Mutations in a minibinder directed at an Spx-family protein

The site on this target poses a problem of mixed chemistry: nonpolar side chains lie among acids, bases and backbone groups, so a binder must cover the first while finding partners for whichever polar groups it buries. The target is an RNA polymerase-binding regulatory protein from Lactobacillaceae, in the Spx subfamily of the arsenate reductase (ArsC) family, and the binder has 81 residues. All structures here are predicted, and every binding outcome is computed from them rather than measured.

Target sequence: MINLCVLPSTASCRKAHRWLLEHRIPFHERNMNAQPLTETEIKHLLQYTYNGIDDSISTKSNAYHQLSKTTPIEDMPLSEAVRVLSQTPQLLRRPIIFDDHRLLCGFNQDEIRMFIPREQRVLKMQAMSEHQMA

Starting binder: MSSLEERLVSIIIFQIMALGRKRAERNVLRIIEEKGLKTLEQVEEALEEDAGEEIPNGPTEEQRKQAKEILEKAKEKVKEQ

In silico complex, binder last:
Amino acid sequence: MINLCVLPSTASCRKAHRWLLEHRIPFHERNMNAQPLTETEIKHLLQYTYNGIDDSISTKSNAYHQLSKTTPIEDMPLSEAVRVLSQTPQLLRRPIIFDDHRLLCGFNQDEIRMFIPREQRVLKMQAMSEHQMA
Amino acid sequence: MSSLEERLVSIIIFQIMALGRKRAERNVLRIIEEKGLKTLEQVEEALEEDAGEEIPNGPTEEQRKQAKEILEKAKEKVKEQ
């Protein structure tokens, strides 16, 4: 089951929601203000990052700028950084999209394709190959 | 390696995955210096909150190599205390 973790009134979150519906991919939407990612969830998701915890951090956010005035998150021990991200969802890139196998931080029209079921991707590749051979 | 050293390698591997080699090394060495740690047992205790789940499919060979390098630096650092 795909989890779509959002903050309300976010254009990238609406784009991801629409994309999943258009591709008929079932998902569960989670409002991170109402139900923040726990420290345990964040530590679990780190194993699926490409560049570690930085994949999840919104460096353009006001929350990031304000935090950096006192203690840059890059200077925190891991446990403290995880705690801060759990307590302050505004520091996270949004949406956070994950299932049991993969994670995507932020909306990207090319990367979100990783959530298309393997069966659907295989059939599409087969159709393309048959067309090109004809 | 001793079982203590194996546990420390596991903790350090998770930090490398989460923070990258440079920040993981900095965090480990900084904690030893700031807390005046004199033994690897104290280092394990101080880093226990940074322990994570086992990595799916196990750590990469590069991650293991980097973690062992950081462990060796931690050993030298505790000797200097």

The site is formed mainly by target residues K43 to D54 and I73 to A81. The binder meets it with its first three helices and the loop that follows. Each mutant is compared with its parent, the best design up to that point.

(1) In this binder, R23K is predicted to reduce binding sharply. R23, in the binder's second helix, forms a salt bridge with target D54 and rests against target E74. Lysine keeps the charge, but the mutant has no reliable pose, which suggests that arginine's reach or broad guanidinium group matters beside these acids.

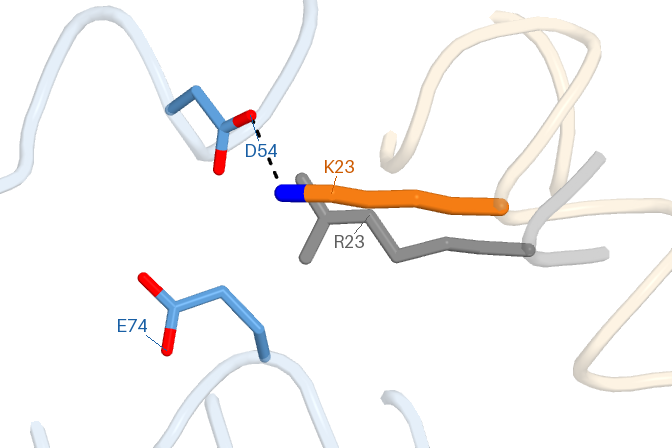
R23K with target D54 and E74, showing the old side chain in gray, the new one in orange and target residues in blue. In every panel, a dashed line is a polar contact in that particular model; some don't hold up in repeat predictions, and the text doesn't count them.

(2) Set against the parent, the L19E mutant is computed to bind far worse. L19, in the binder's first helix, lies against target L78. No dependable pose emerges with glutamate, plausibly because a carboxylate is costly to bury on a nonpolar surface.

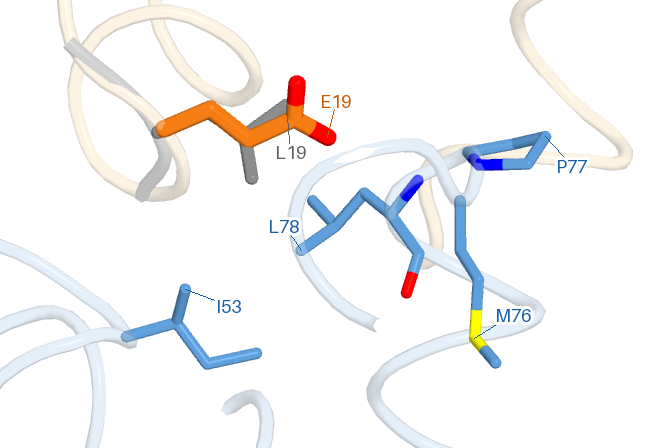
L19E laid onto the parent's pose, with target I53, M76, P77 and L78.

(3) With L19F included, the binder is expected to underperform the parent by a wide margin. Phenylalanine preserves the nonpolar character facing target L78, yet the placement of the binder again becomes uncertain. The position appears to select for size and shape as well as hydrophobicity.

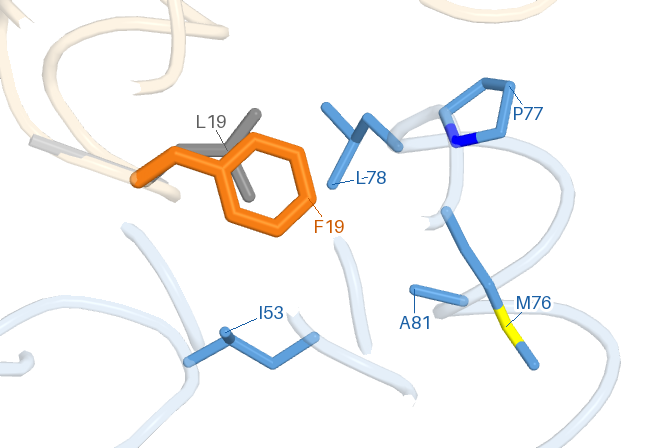
L19F with target I53, M76, P77, L78 and A81.

(4) The predicted affinity of D50Q shows a steep decline from the parent. D50, in the binder's third helix, touches target L78 and hydrogen-bonds to both the backbone and side chain of target S79. Glutamine, longer and neutral, yields no settled pose and may be unable to reproduce that geometry.

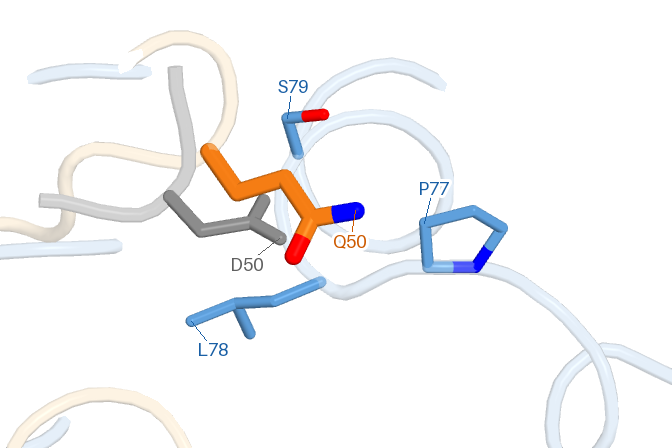
D50Q laid onto the parent's pose, with target P77, L78 and S79.

(5) The D50L mutant is predicted to bind much less avidly than the parent. Leucine could in principle suit target L78, but its side chain cannot hydrogen-bond to target S79, and the modelled complex is unreliable. The polar role of aspartate seems to be the important one.

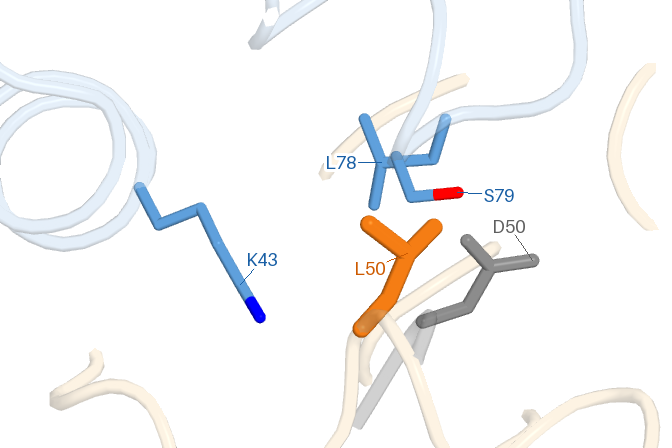
D50L laid onto the parent's pose, with target K43, L78 and S79.

(6) D50K reduces predicted binding, though less severely than the previous two mutations. It reverses the charge facing target S79 and also leaves the pose unresolved. Together, the three replacements point to a need for a short hydrogen-bond acceptor; the milder loss with lysine is unexplained.

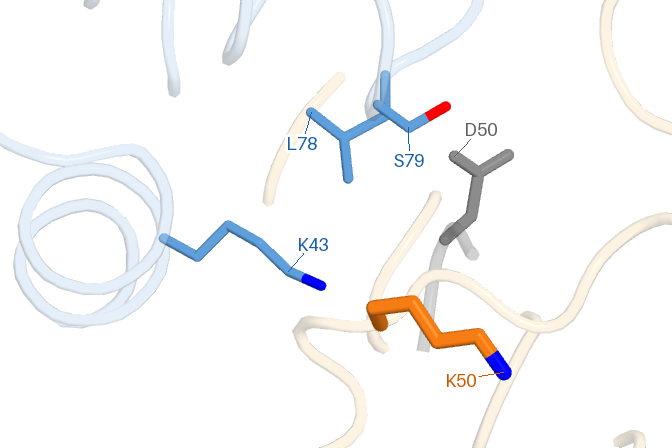
D50K laid onto the parent's pose, with target K43, L78 and S79.

(7) The F14L mutant is judged far worse than the parent in the predictions. F14, in the binder's first helix, packs against target K43 and L78. Leucine gives no trustworthy pose, perhaps because it is too small to span the lysine's aliphatic stem and the neighbouring leucine.

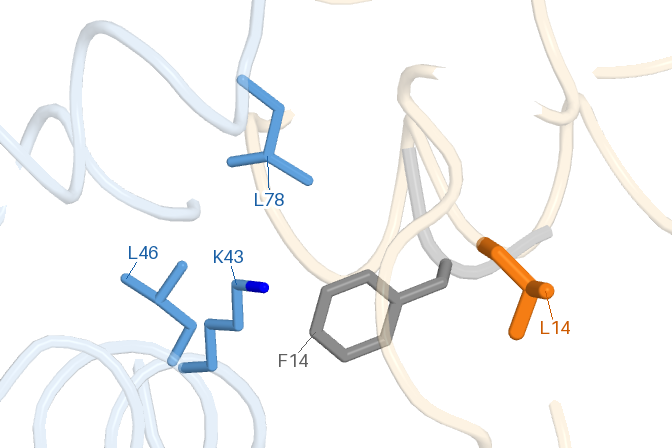
F14L with target K43, L46 and L78.

(8) As long as N57I is included, the binder is expected to outbind the parent by a large margin. N57, in the binder's loop, has no persistent target contact, whereas I57 hydrogen-bonds through its backbone to target Q47. Binder F14, A18 and D50 gain contacts with target Q47, L46 and P77, respectively, while binder M17 leaves target L46. Since the new bond uses the backbone, isoleucine may act by settling the loop and reseating the binder. This mutant becomes the parent.

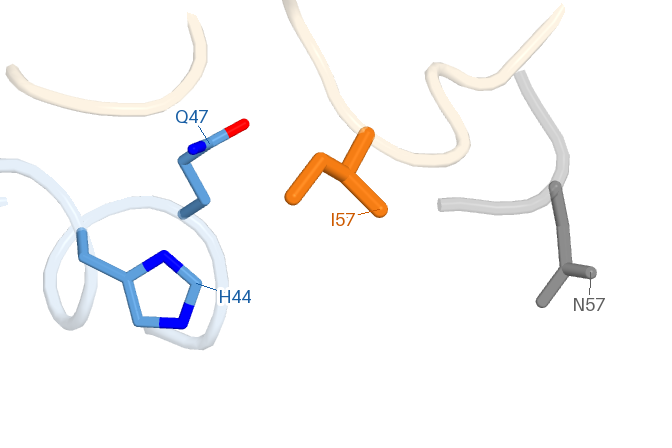
N57I with target H44 and Q47, the old binder laid onto the new pose.

(9) For R23K, now on the N57I parent, computed affinity again declines. K23 retains the salt bridge to target D54 and the contact with target E74, but lacks the hydrogen bond that R23 makes here to the backbone of target I73. Arginine's additional donors probably let it serve both partners at once.

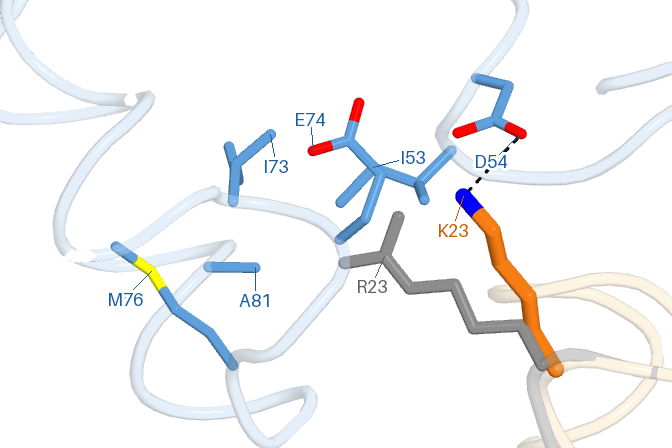
R23K with target I53, D54, I73, E74, M76 and A81.

(10) The M17K mutant is predicted to bind more avidly than the parent. Both side chains pack from the binder's first helix onto target Q47, and binder I55 gains a backbone hydrogen bond to that same glutamine. Lysine may preserve the aliphatic contact while offering a tip better suited to polar surroundings. M17K is carried forward.

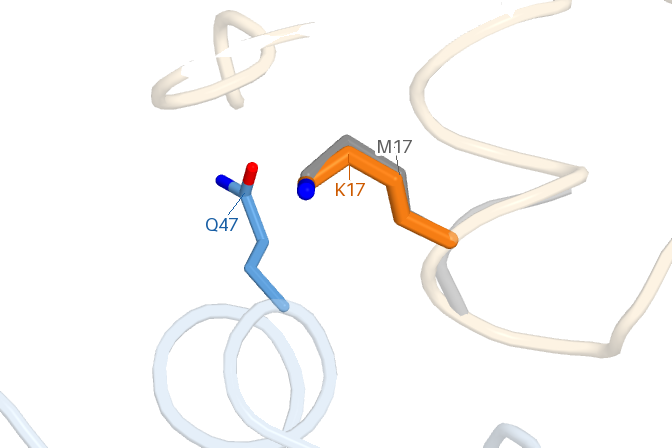
M17K with target Q47.

(11) In this binder, K75I does not appreciably alter predicted binding. The position lies in the binder's fourth helix, and neither residue makes a lasting contact with the target. The parent is retained.

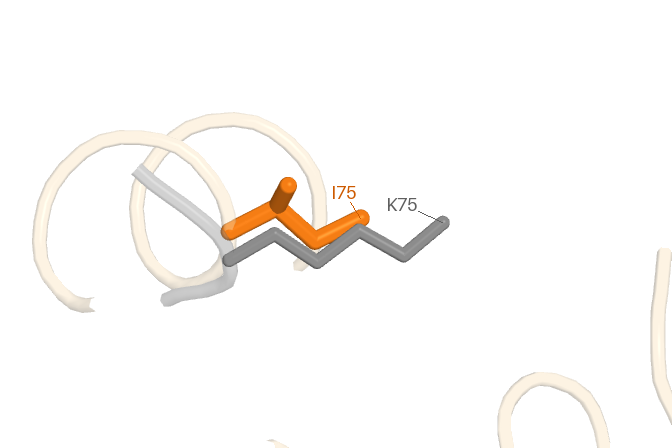
K75I, with no target residue near enough to be drawn.

(12) Compared with the parent, A18H is modelled as a far worse binder. A18, in the binder's first helix, sits against target L46 and L78 and forms a backbone-to-backbone hydrogen bond with target I53. Histidine keeps these and adds contacts with target K43 and Q47. Other contacts shift, however, and the hydrogen bonds from binder R23 to target I73 and from binder I55 to target Q47 disappear. The ring probably crowds a space suited to a methyl group.

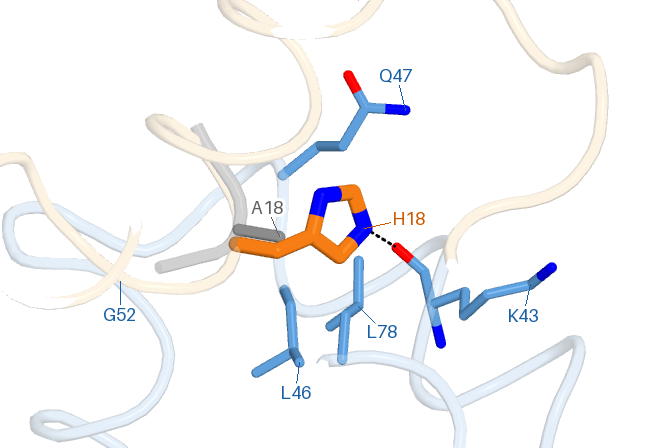
A18H with target K43, L46, Q47, G52 and L78.

(13) With I57K present, the binder is expected to underperform the parent. Binder I57 by now packs against target Q47 and Y48. Lysine keeps the backbone hydrogen bond to Q47 but trades that packing for contact with target H44, suggesting that the branched nonpolar side chain makes its own contribution.

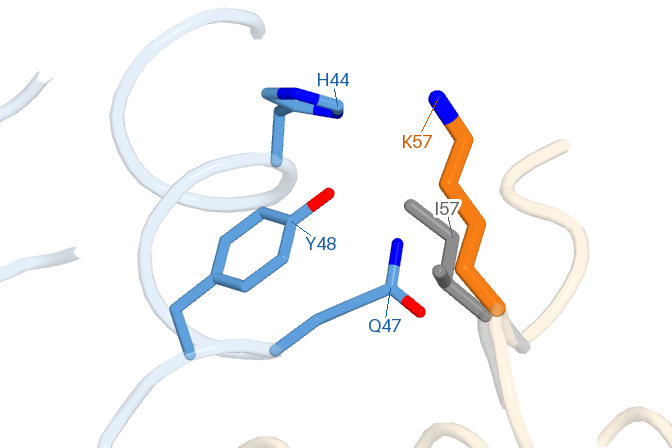
I57K with target H44, Q47 and Y48.

(14) The predicted affinity of I55K is an improvement over the parent. This binder loop position hydrogen-bonds through its backbone to target Q47 with either residue. The neighbouring binder E54 leaves target K43 and gains hydrogen bonds to target H44 and Q47. The benefit seems indirect, perhaps because a solvent-friendly side chain favors a better loop conformation. I55K joins the parent.

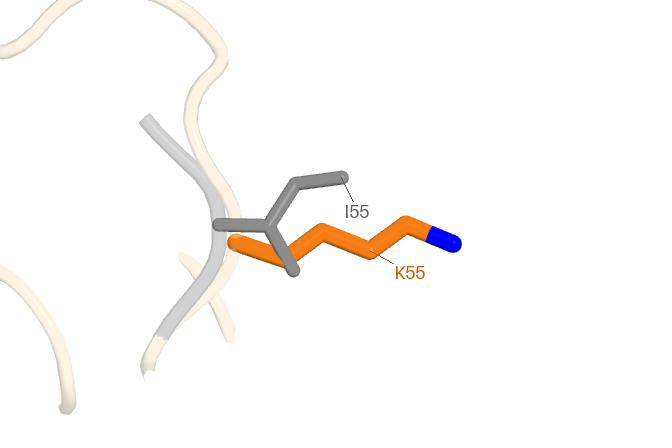
I55K, with no target residue near enough to be drawn.

(15) The E49A mutant is expected to bind about as well as the parent, and is not kept. E49, in the binder's third helix, forms a salt bridge with target R83 in the starting design, but in this parent only grazes target S79, as alanine does too.

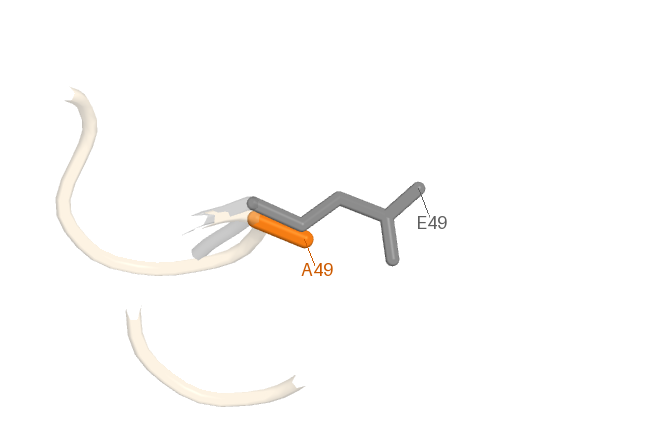
E49A, with no target residue near enough to be drawn.

(16) I57D is computed to reduce binding. Aspartate keeps the backbone bond to target Q47, still touches target Y48 and even hydrogen-bonds to it. However, its packing on Q47 is gone, as is the bond from binder K55 to Q47. Like asparagine and lysine, it seems a poorer fit here than a nonpolar residue.

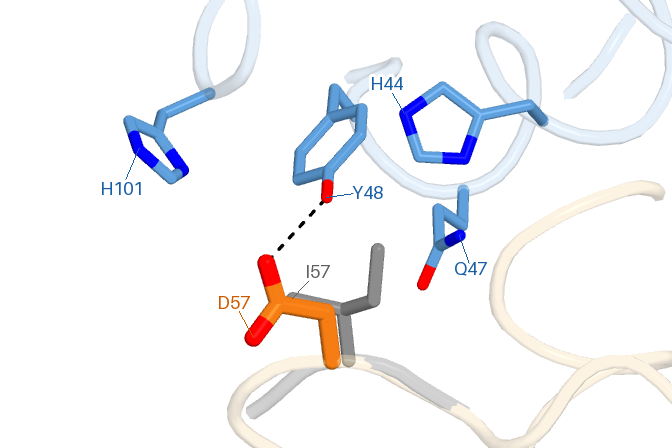
I57D with target H44, Q47, Y48 and H101.

(17) Predicted binding of the E53N mutant is judged equivalent to that of the parent, which stays in place. Binder E53, in the loop, hydrogen-bonds to target H44 and Q47 in the starting design, but binder E54 now fills that role. Neither E53 nor its replacement engages the target consistently.

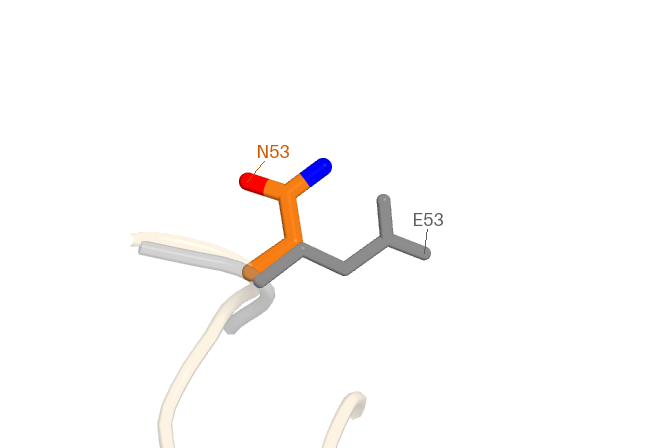
E53N, with no target residue near enough to be drawn.

(18) With K79A included, the binder is expected to track the parent closely. This position in the binder's fourth helix has no stable target contact before or after, and the mutation is not carried forward.

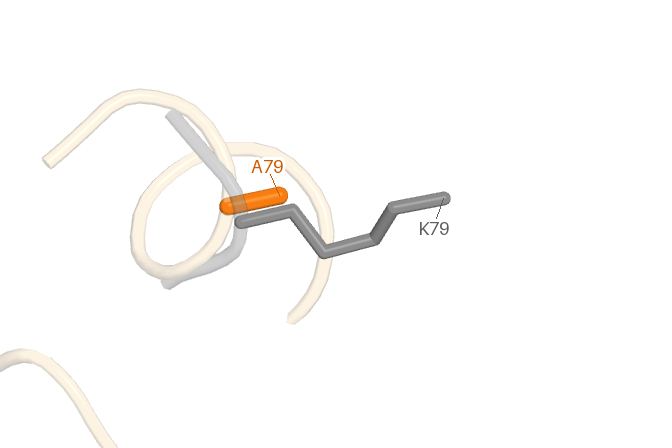
K79A, with no target residue near enough to be drawn.

(19) The computed affinity of K55F falls far below that of the parent. The backbone bond to target Q47 survives, but binder E54 loses its hydrogen bonds to target H44 and Q47, and binder I57 comes away from target Y48. With isoleucine also ranking below lysine, a bulky nonpolar residue here appears to disturb the loop.

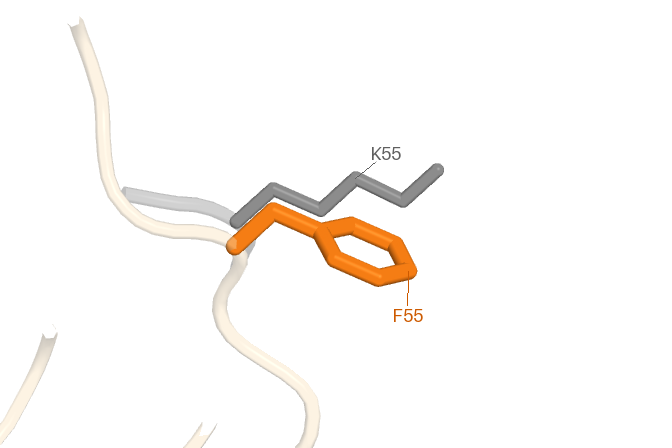
K55F, with no target residue near enough to be drawn.

The best design overall is mutant 14, which carries N57I, M17K and I55K and is predicted, with a confident pose, to bind far better than the starting design.

Final binder: MSSLEERLVSIIIFQIKALGRKRAERNVLRIIEEKGLKTLEQVEEALEEDAGEEKPIGPTEEQRKQAKEILEKAKEKVKEQ

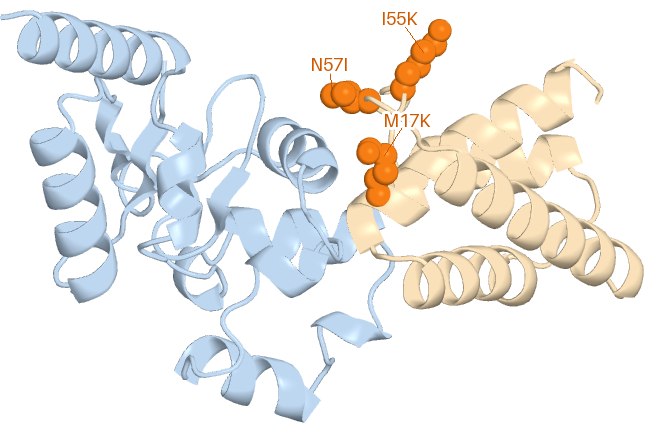
The final complex, with the target in pale blue, the binder in pale orange and side chains that differ from the start as orange spheres.

On this target, the predictions favor a closely fitted nonpolar patch around target L78: aromatic F14, small A18 and aliphatic L19 on the binder, with A18 also bonding to the backbone of target I53. Two polar anchors flank it. Binder R23 engages target D54 and the I73 backbone, and binder D50 supplies a short acceptor for target S79. Target Q47 is the other focus, best met by lysine at binder position 17 and a loop in which E54 offers hydrogen bonds, K55 bonds through its backbone, and nonpolar I57 also covers target Y48.

The predictions disfavor a smaller residue at binder position 14, bulk at 18, an acid or a ring at 19, lysine at 23, the replacements tried at 50, nonpolar bulk at 55 and polar side chains at 57. Positions 49, 53, 75 and 79 tolerate the changes tried. Extra contacts bring no predicted gain when they come at the cost of the hydrogen bonds around them.